# Shaping a nanobody against a Paraburkholderia helix-turn-helix protein

The target is a helix-turn-helix protein from Paraburkholderia, possibly a single domain of it: MRDVNETIGARIRRLRKEKNMTLSSVGARIRMHTSYVGQVERNEHEPGLMMAAELSKLFGVSLDYIAGLTDREQNPYVKRSSA

The starting binder is a nanobody: QVQLQESGGGLVQPGGSLRLSCAASGLTNRIYAMGWFRQAPGKEREFVAMILSIFGLTDYADSVKGRFTISRDNGKNTVYLQMDSLKPEDTAVYYCAARTNLQAGGNRPSTFDSWGQGTQVTVSS

Folding the sequences together gives this model.
Amino acid sequence: MRDVNETIGARIRRLRKEKNMTLSSVGARIRMHTSYVGQVERNEHEPGLMMAAELSKLFGVSLDYIAGLTDREQNPYVKRSSA
Amino acid sequence: QVQLQESGGGLVQPGGSLRLSCAASGLTNRIYAMGWFRQAPGKEREFVAMILSIFGLTDYADSVKGRFTISRDNGKNTVYLQMDSLKPEDTAVYYCAARTNLQAGGNRPSTFDSWGQGTQVTVSS
């Protein structure tokens, strides 16, 4: 199902649709405006750290997956080093 | 729209250390990831390390984990690769690369759209 050329926004949209959620319901759950969630899905803004963390919790996927560091969905045990 | 300039390559003995630098200029507010790739003679270019502009998240090739550290200078759009415990197999031309779009492509080189000219690292007795 995953497109190898998937953008970060397209990934977030796919995850949202897999949960049968609207943009407004995602916005309500992560405390962000519906329009901003849409802008991120269209790649008009990259998600900030707080948004990415909330989406990770909401969709049950790793932060690395949301941020585009890995293509391995549901791999919450990938270890990271901060710079 | 983004220009990358590497520095810090050279000759070092096995077990030694080098620090590579890569300075980005141009439309640097559009840099979403920066990283290092390397290419030895007769081999394909391979991933070494990357750091995302968001969160400072990092990833490393298995062959360099625990020996190499990528880091970023705040506000300068410069990344560093600290290379410790160098081995002859680390000999290669090291390239800095940047991703200036929001692709979710992991560490694949095809997702990096800006490249430096490369700096030679040679590990030899």
């Amino acid at each position: 199902m995953r497109d190898v050329n998937e953008t970060i926004g397209a990934r977030i949209r796919r995850l949202r649709k897999e949960k049968n959620m609207t943009l407004s319901s995602v916005g309500a759950r992560i405390r962000m405006h519906t329009s901003y969630v849409g802008q991120v899905e269209r790649n008009e803004h990259e998600p900030g750290l707080m948004m990415a963390a909330e989406l990770s919790k909401l969709f049950g996927v790793s932060l690395d997956y949301i941020a585009g560091l890995t293509d391995r969905e549901q791999n919450p045990y990938v270890k990271r080093s901060s710079a | 729209q983004v220009q990358l300039q590497e520095s810090g390559g050279g000759l070092v003995q096995p077990g030694g250390s080098l620090r590579l630098s890569c300075a980005a200029s141009g439309l640097t507010n559009r840099i979403y990831a920066m990283g290092w790739f390397r290419q030895a003679p007769g081999k394909e270019r391979e991933f070494v390390a990357m750091i995302l502009s968001i969160f400072g998240l990092t990833d490393y090739a298995d062959s360099v984990k625990g020996r190499f550290t990528i880091s970023r200078d705040n506000g300068k759009n410069t990344v560093y690769l600290q290379m410790d415990s160098l081995k002859p197999e680390d000999t290669a031309v090291y390239y800095c690369a940047a991703r200036t779009n929001l692709q979710a492509g992991g560490n694949r080189p095809s997702t990096f759209d800006s490249w430096g000219q490369g700096t030679q690292v040679t590990v030899s007795s």

The site combines the target's N-terminal stretch around Val4 to Arg11, a loop from Asn43 to Gly48 leading into helical Leu49, and a helix end and loop around Leu63 to Arg72. At the start, the binder's CDR1 meets target Glu46, CDR2 covers patches around Leu49 and Leu69, and CDR3 hydrogen-bonds to the target's backbone. Numbering is sequential along each chain and follows no antibody scheme.

Every structure and outcome here is a computed prediction, with nothing measured in a laboratory. Each candidate is compared with the baseline, the best design so far.

## Leucine 102 to methionine

What happens when CDR3 changes leucine 102 to methionine? Predicted binding is improved, and this becomes the baseline. Met102 keeps the backbone hydrogen bond with target Ile8 and the packing against Asn43 and Glu46, and adds His45. Its longer, unbranched side chain probably follows this loop more closely.

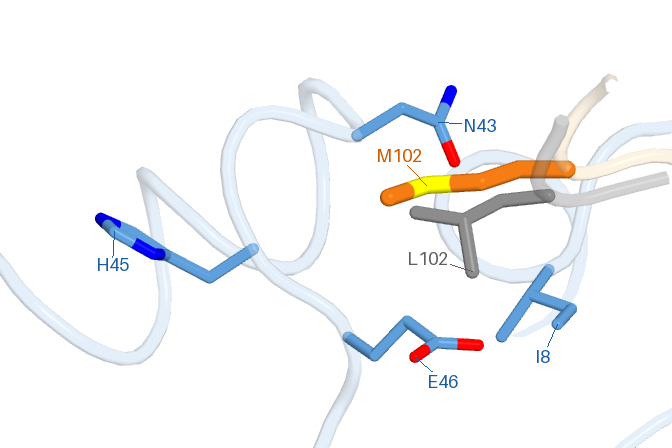
Leucine 102 (gray, old) to methionine (orange, new), with target Ile8, Asn43, His45 and Glu46 in blue. Throughout, dashed lines are the polar contacts of just the one model drawn; a bond that most other predictions lack is treated as absent in the text.

## Glutamine 103 to glycine, asparagine 107 to threonine

How does CDR3 respond to glutamine 103 to glycine with asparagine 107 to threonine? This candidate is expected to be a weaker binder. Gln103's hydrogen bond to target Asn5 disappears, and binder Ile54 leaves target Glu46. Position 107 only grazes target Leu69 either way. The lost contacts may explain the decline, though neither change is isolated.

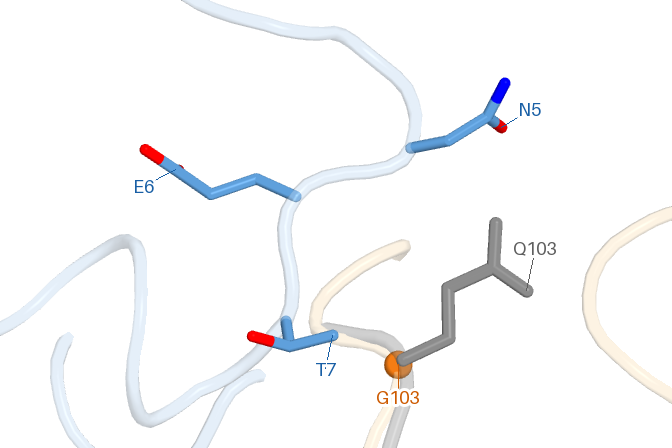
Glutamine 103 to glycine, beside target Asn5, Glu6 and Thr7.

## Glycine 105 to alanine

What does one methyl group do, in changing CDR3's glycine 105 to alanine? Predicted binding is sharply reduced. Gly105 only brushes target Gly68 and Asp71, yet with alanine the binder cannot be placed reliably. In this version of the loop, glycine may supply needed room or flexibility.

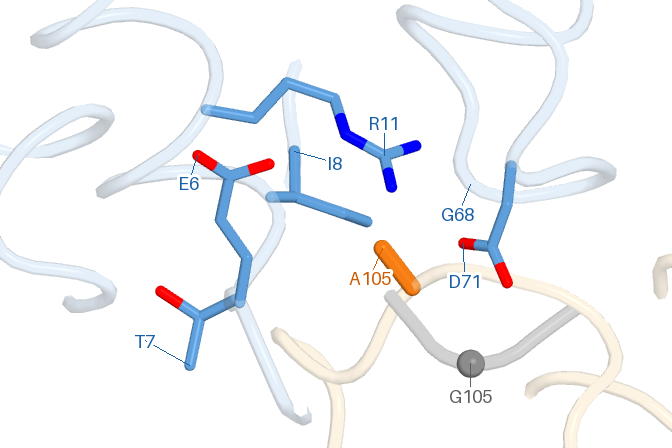
Glycine 105 to alanine, near target Ile8, Gly68 and Asp71.

## Tyrosine 32 to arginine, phenylalanine 55 to glycine, glycine 105 to alanine

What if all three CDRs change, with tyrosine 32 to arginine, phenylalanine 55 to glycine and glycine 105 to alanine? A much weaker binder is expected, and no dependable complex emerges. The candidate gives up two aromatic rings, Tyr32 against target Glu46 and Phe55 against target Gly48 and Leu49. Since Ala105 alone causes a large drop, their cost is unknown.

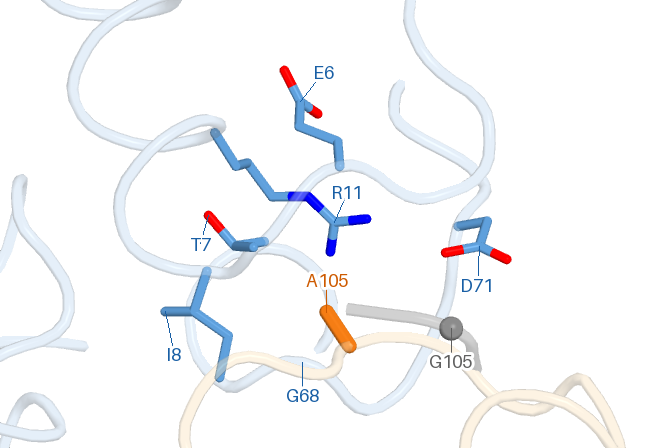
Glycine 105 to alanine, with target Glu6, Arg11 and Gly68.

## Glycine 105 to glutamine

How does a polar option fare, glycine 105 to glutamine? Predicted binding falls steeply. Glycine's light touch on target Gly68 and Asp71 gives way to an uncertain placement. Glutamine and alanine differ chemically, which suggests that this loop has trouble accommodating a side chain here.

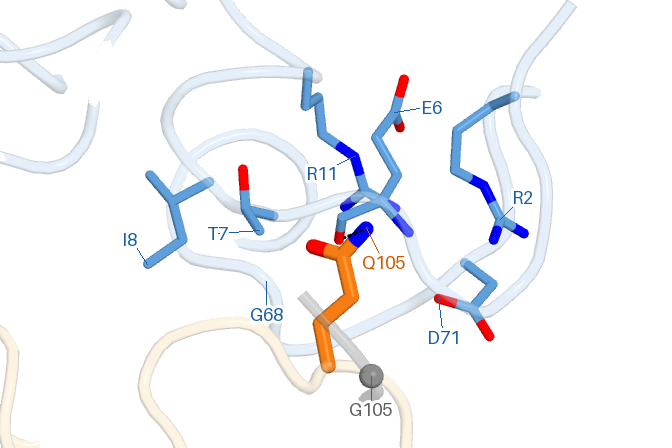
Glycine 105 to glutamine, near target Ile8, Arg11, Gly68 and Asp71.

## Alanine 104 to histidine, glycine 105 to serine, arginine 108 to histidine

What follows from alanine 104 to histidine, glycine 105 to serine and arginine 108 to histidine, all in CDR3? Predicted binding is greatly reduced, and the interface is unresolved. In the baseline, Ala104 rests on target Ile8 while its backbone bonds to Glu6 and Arg11. Binder Arg108 bonds to target Val4's backbone and forms a salt bridge with Asp71. Crowding at 104 or 105, or lost charge at 108, could each contribute.

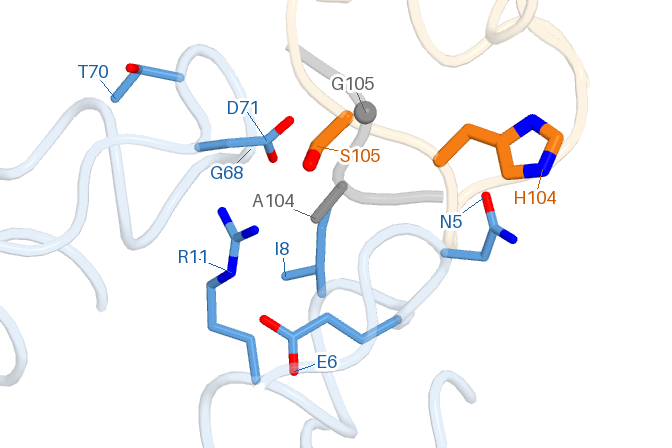
Alanine 104 to histidine and glycine 105 to serine, overlaid on the baseline pose near target Glu6, Ile8 and Arg11.

## Threonine 58 to isoleucine, glycine 106 to leucine

Where do threonine 58 to isoleucine in CDR2 and glycine 106 to leucine in CDR3 lead? The candidate is expected to bind more weakly, with no trustworthy placement. Thr58 hardly meets target Leu69, whereas Gly106 shares a backbone hydrogen bond with target Gly68. Leucine may obstruct that close approach.

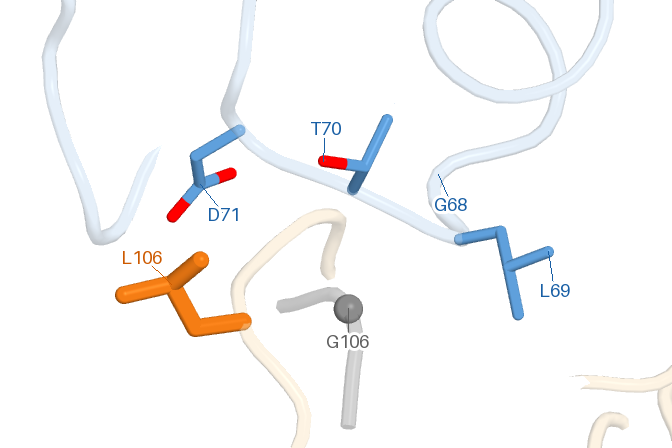
Glycine 106 to leucine, beside target Gly68 through Asp71.

## Isoleucine 54 to phenylalanine, arginine 108 to threonine

What about isoleucine 54 to phenylalanine in CDR2, with arginine 108 to threonine? Predicted binding drops a long way, leaving the geometry in doubt. Ile54 fits against target Glu46, Pro47 and Ala67, where a ring may be too bulky. Threonine, short and neutral, cannot reproduce the salt bridge to target Asp71.

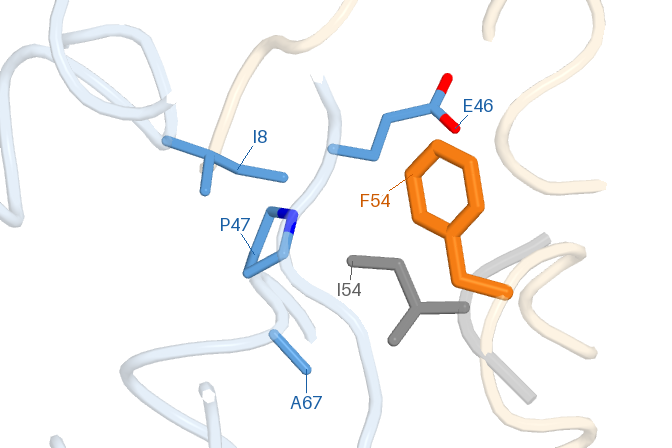
Isoleucine 54 to phenylalanine, with target Glu46, Pro47 and Ala67.

## Methionine 102 to leucine, glycine 105 to alanine

How does glycine 105 to alanine behave alongside the reversal of methionine 102 to leucine? A far weaker binder is expected, without a credible bound structure. The reversal removes the side chain that reaches target His45. Alanine fares badly with either residue at 102, so methionine is unlikely to be its obstacle.

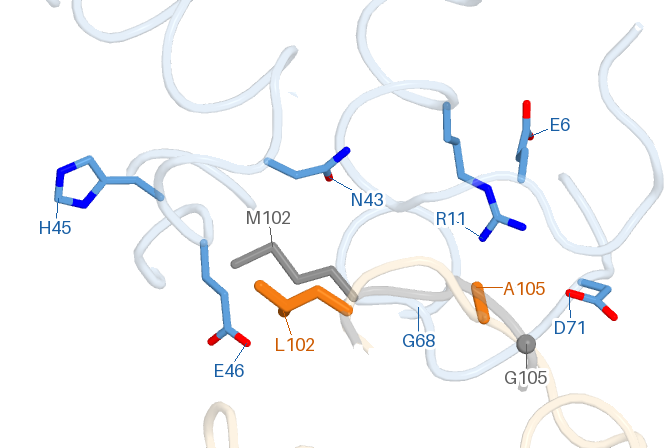
Methionine 102 to leucine and glycine 105 to alanine, near target His45, Glu46 and Gly68.

## Arginine 99 to histidine, glutamine 103 to glycine, glycine 105 to alanine

What comes of combining arginine 99 to histidine, glutamine 103 to glycine and glycine 105 to alanine in CDR3? Predicted binding is improved, and all three enter the baseline.

The backbone hydrogen bond with target Ile8 passes from Met102 to Gly103, and Ala105 nestles against target Ile8 and Gly68. Met102 trades target Glu46 for Glu44. Binder Ser110 replaces Gln103 in bonding to target Asn5, and Asn107 gains a backbone bond to target Asp71, while Ser53 loses its bond to target Glu46. Position 99 still only skims target Gly68.

Glycine at 103 plausibly lets the loop rearrange around alanine, although His99 may contribute. Changes that appear in losing candidates can therefore succeed together.

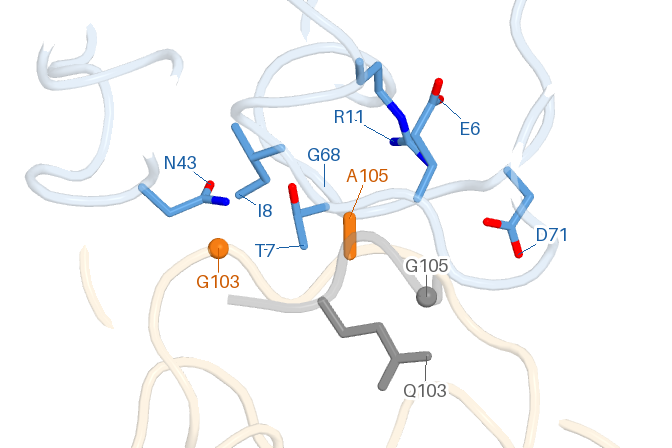
Glutamine 103 to glycine and glycine 105 to alanine, with target Ile8, Gly68 and Asp71.

## Leucine 52 to asparagine, glycine 106 to proline

How does this baseline take leucine 52 to asparagine in CDR2 and glycine 106 to proline? Predicted binding is severely reduced, and no clear docking remains. Asparagine puts a polar group where leucine covers target Ala67 and Leu69. Proline restricts the backbone and lacks an amide hydrogen, potentially disrupting the bond with target Gly68.

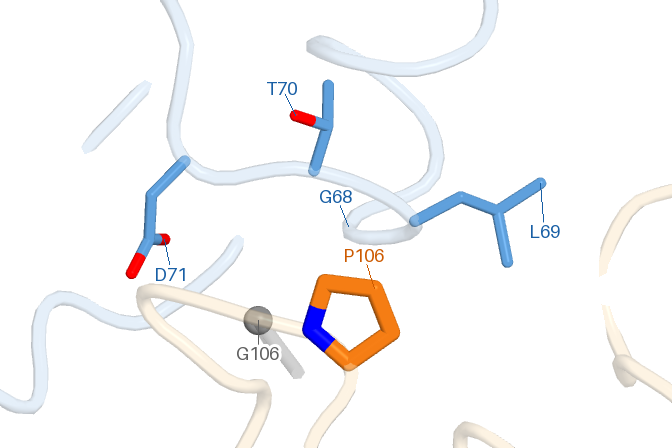
Glycine 106 to proline, beside target Gly68 through Asp71.

## Glycine 103 to valine, glycine 106 to serine

What is the effect of glycine 103 to valine with glycine 106 to serine? The candidate is expected to be a much weaker binder, and it shifts on the target. Val103 leans on target Asn5, and the bond with target Ile8 returns to Met102. Positions 105 and 106 lose their hold on target Gly68, and Asn107 its bond to target Asp71. The added side chains seem to undo the loop's rearrangement.

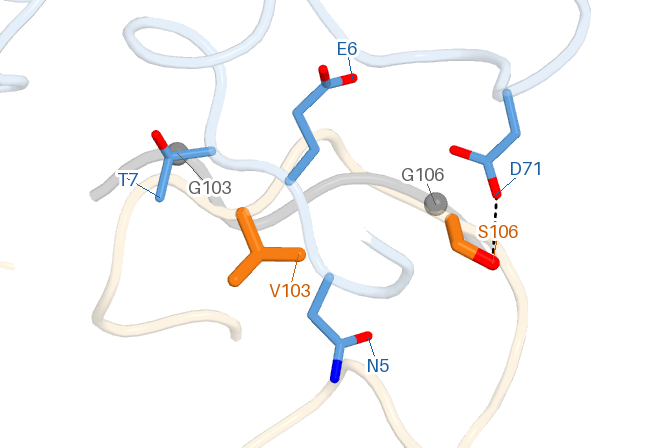
Glycine 103 to valine and glycine 106 to serine near target Asn5 and Asp71, with the old binder overlaid on the new pose.

## Aspartate 59 to lysine, alanine 105 to valine

What results from aspartate 59 to lysine in CDR2 and alanine 105 to valine? Predicted binding is heavily reduced, with the complex too uncertain to interpret. Asp59 lies against target Leu69, and lysine reverses its charge. Branched valine may overfill alanine's space by target Ile8 and Gly68, but either change could be responsible.

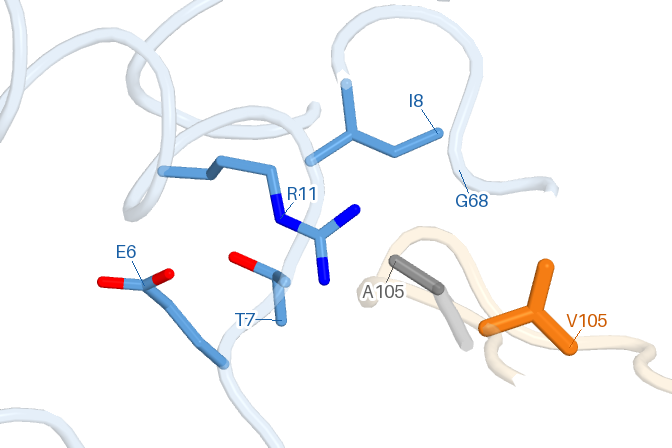
Alanine 105 to valine, overlaid on the baseline pose near target Ile8 and Gly68.

## Tyrosine 32 to arginine, leucine 52 to glutamate, serine 110 to threonine

How do tyrosine 32 to arginine, leucine 52 to glutamate and serine 110 to threonine fare together? Much weaker binding is predicted, with no settled orientation. Tyrosine's ring leaves target Glu46, and threonine adds a methyl where serine bonds to target Asn5. Glutamate brings charge to nonpolar target Ala67 and Leu69, where shedding its water could be costly.

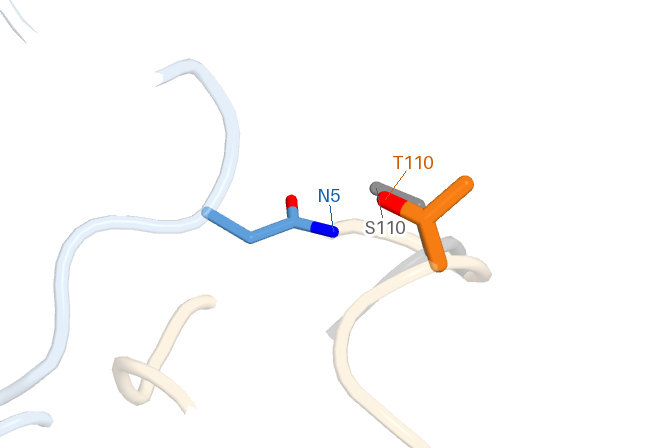
Serine 110 to threonine, overlaid on the baseline pose beside target Asn5.

## Methionine 50 to isoleucine, aspartate 59 to asparagine

What happens in CDR2 with methionine 50 to isoleucine and aspartate 59 to asparagine? This candidate is expected to be a stronger binder and becomes the baseline. Position 50 stays against target Leu69, while 59 exchanges that contact for a hydrogen bond to target Asp64. Binder Leu57 settles onto target Asp64 and Leu69, though Leu52 leaves target Ala67. A neutral amide may relieve repulsion between the two aspartates, but isoleucine could share the credit.

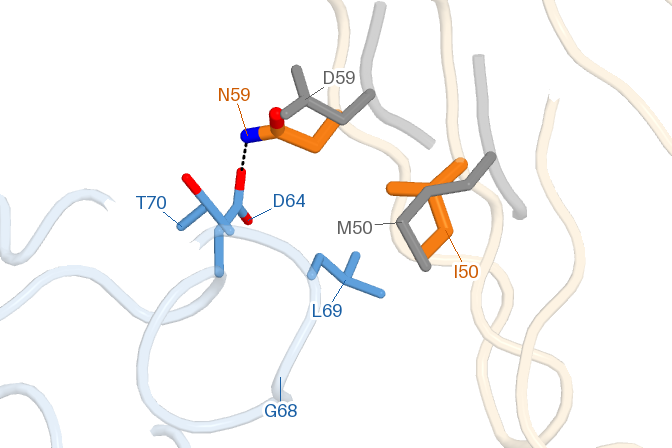
Methionine 50 to isoleucine and aspartate 59 to asparagine, with target Asp64 and Leu69.

## Tyrosine 32 to lysine, glycine 103 to glutamine

Where does tyrosine 32 to lysine with glycine 103 to glutamine leave the design? Predicted binding is greatly reduced, and the binder has no convincing position. Lysine could complement target Glu46 in charge but sacrifices the ring's packing. Glutamine replaces the glycine bonded to target Ile8 and recreates the Gln103 and Ala105 pairing that fares poorly in earlier candidates.

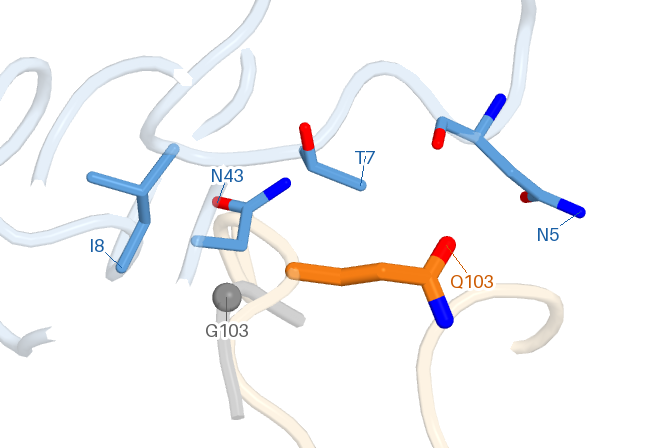
Glycine 103 to glutamine, overlaid on the baseline pose near target Asn5 and Ile8.

## Asparagine 59 to tryptophan

What does a large aromatic bring, in changing asparagine 59 to tryptophan? Predicted binding is reduced. Trp59 spreads over target Asp64, Leu69 and Thr70, and Asn107 gains a bond to target Leu69's backbone. However, target Asp64 loses both its hydrogen bond from 59 and its packing with binder Leu57. Broader contact apparently fails to repay those losses.

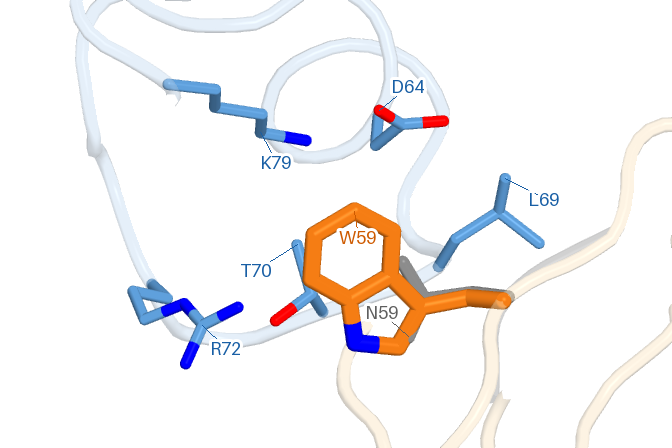
Asparagine 59 to tryptophan, with target Asp64, Leu69 and Thr70.

## Arginine 108 to isoleucine

How does arginine 108 to isoleucine fare? A far weaker binder is expected, and its placement is unreliable. Arginine lies against target Val4 and Asp71, bonding to the former's backbone and pairing with the latter's charge. Isoleucine lacks both the reach and the charge, so it probably cannot bridge these parts of the site.

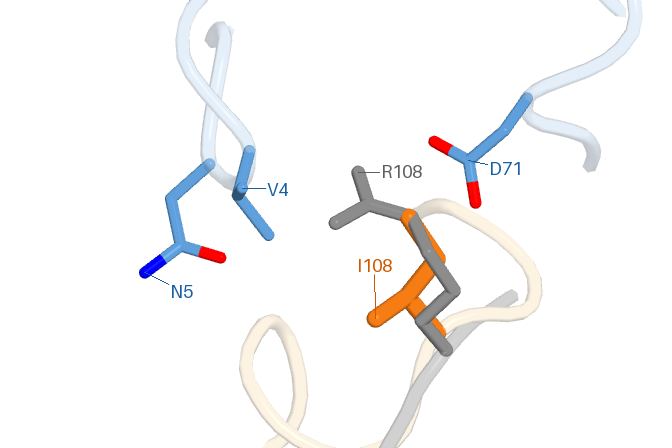
Arginine 108 to isoleucine, overlaid on the baseline pose near target Val4, Asn5 and Asp71.

## What this target wants from a binder

The best design overall carries Ile50, Asn59, His99, Met102, Gly103 and Ala105: QVQLQESGGGLVQPGGSLRLSCAASGLTNRIYAMGWFRQAPGKEREFVAIILSIFGLTNYADSVKGRFTISRDNGKNTVYLQMDSLKPEDTAVYYCAAHTNMGAAGNRPSTFDSWGQGTQVTVSS

It is expected to be a much stronger binder than the start, and its modelled interface is moderately confident.

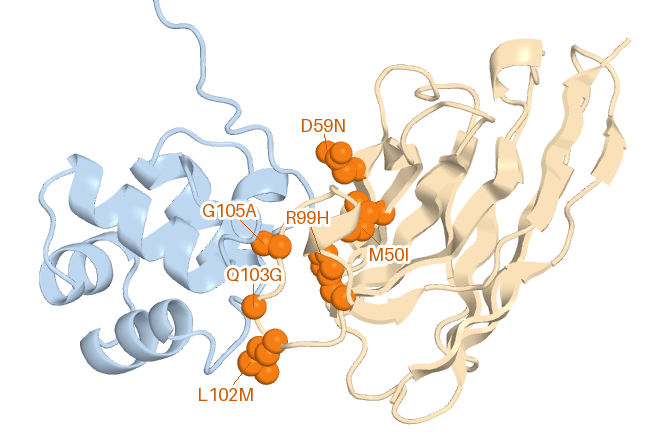
The whole final complex, with the target pale blue, the binder pale orange and side chains that differ from the start as orange spheres.

The predictions favor a CDR3 whose backbone lies close to the target. Gly103 bonds to target Ile8 and Gly106 to target Gly68, with small Ala105 between them, an alanine favored only in company with Gly103 and His99. Flexible Met102 follows target Asn43 to His45, polar Ser110 meets target Asn5, and long, positive Arg108 spans target Val4 and Asp71.

In CDR2, they favor nonpolar Ile50, Leu52 and Leu57 around target Leu69, with a neutral hydrogen-bond donor at 59 facing target Asp64. Tyr32 and Ile54 cover target Glu46, Phe55 covers target Gly48 and Leu49, and framework Asp62 pairs with target Arg72, although none of these is tested alone.

Single changes argue against tryptophan at 59 and isoleucine at 108. Mostly through combined changes, and so less certainly, the predictions also disfavor bulk at 103 through 106, polar residues at 52 and positive residues in place of Tyr32.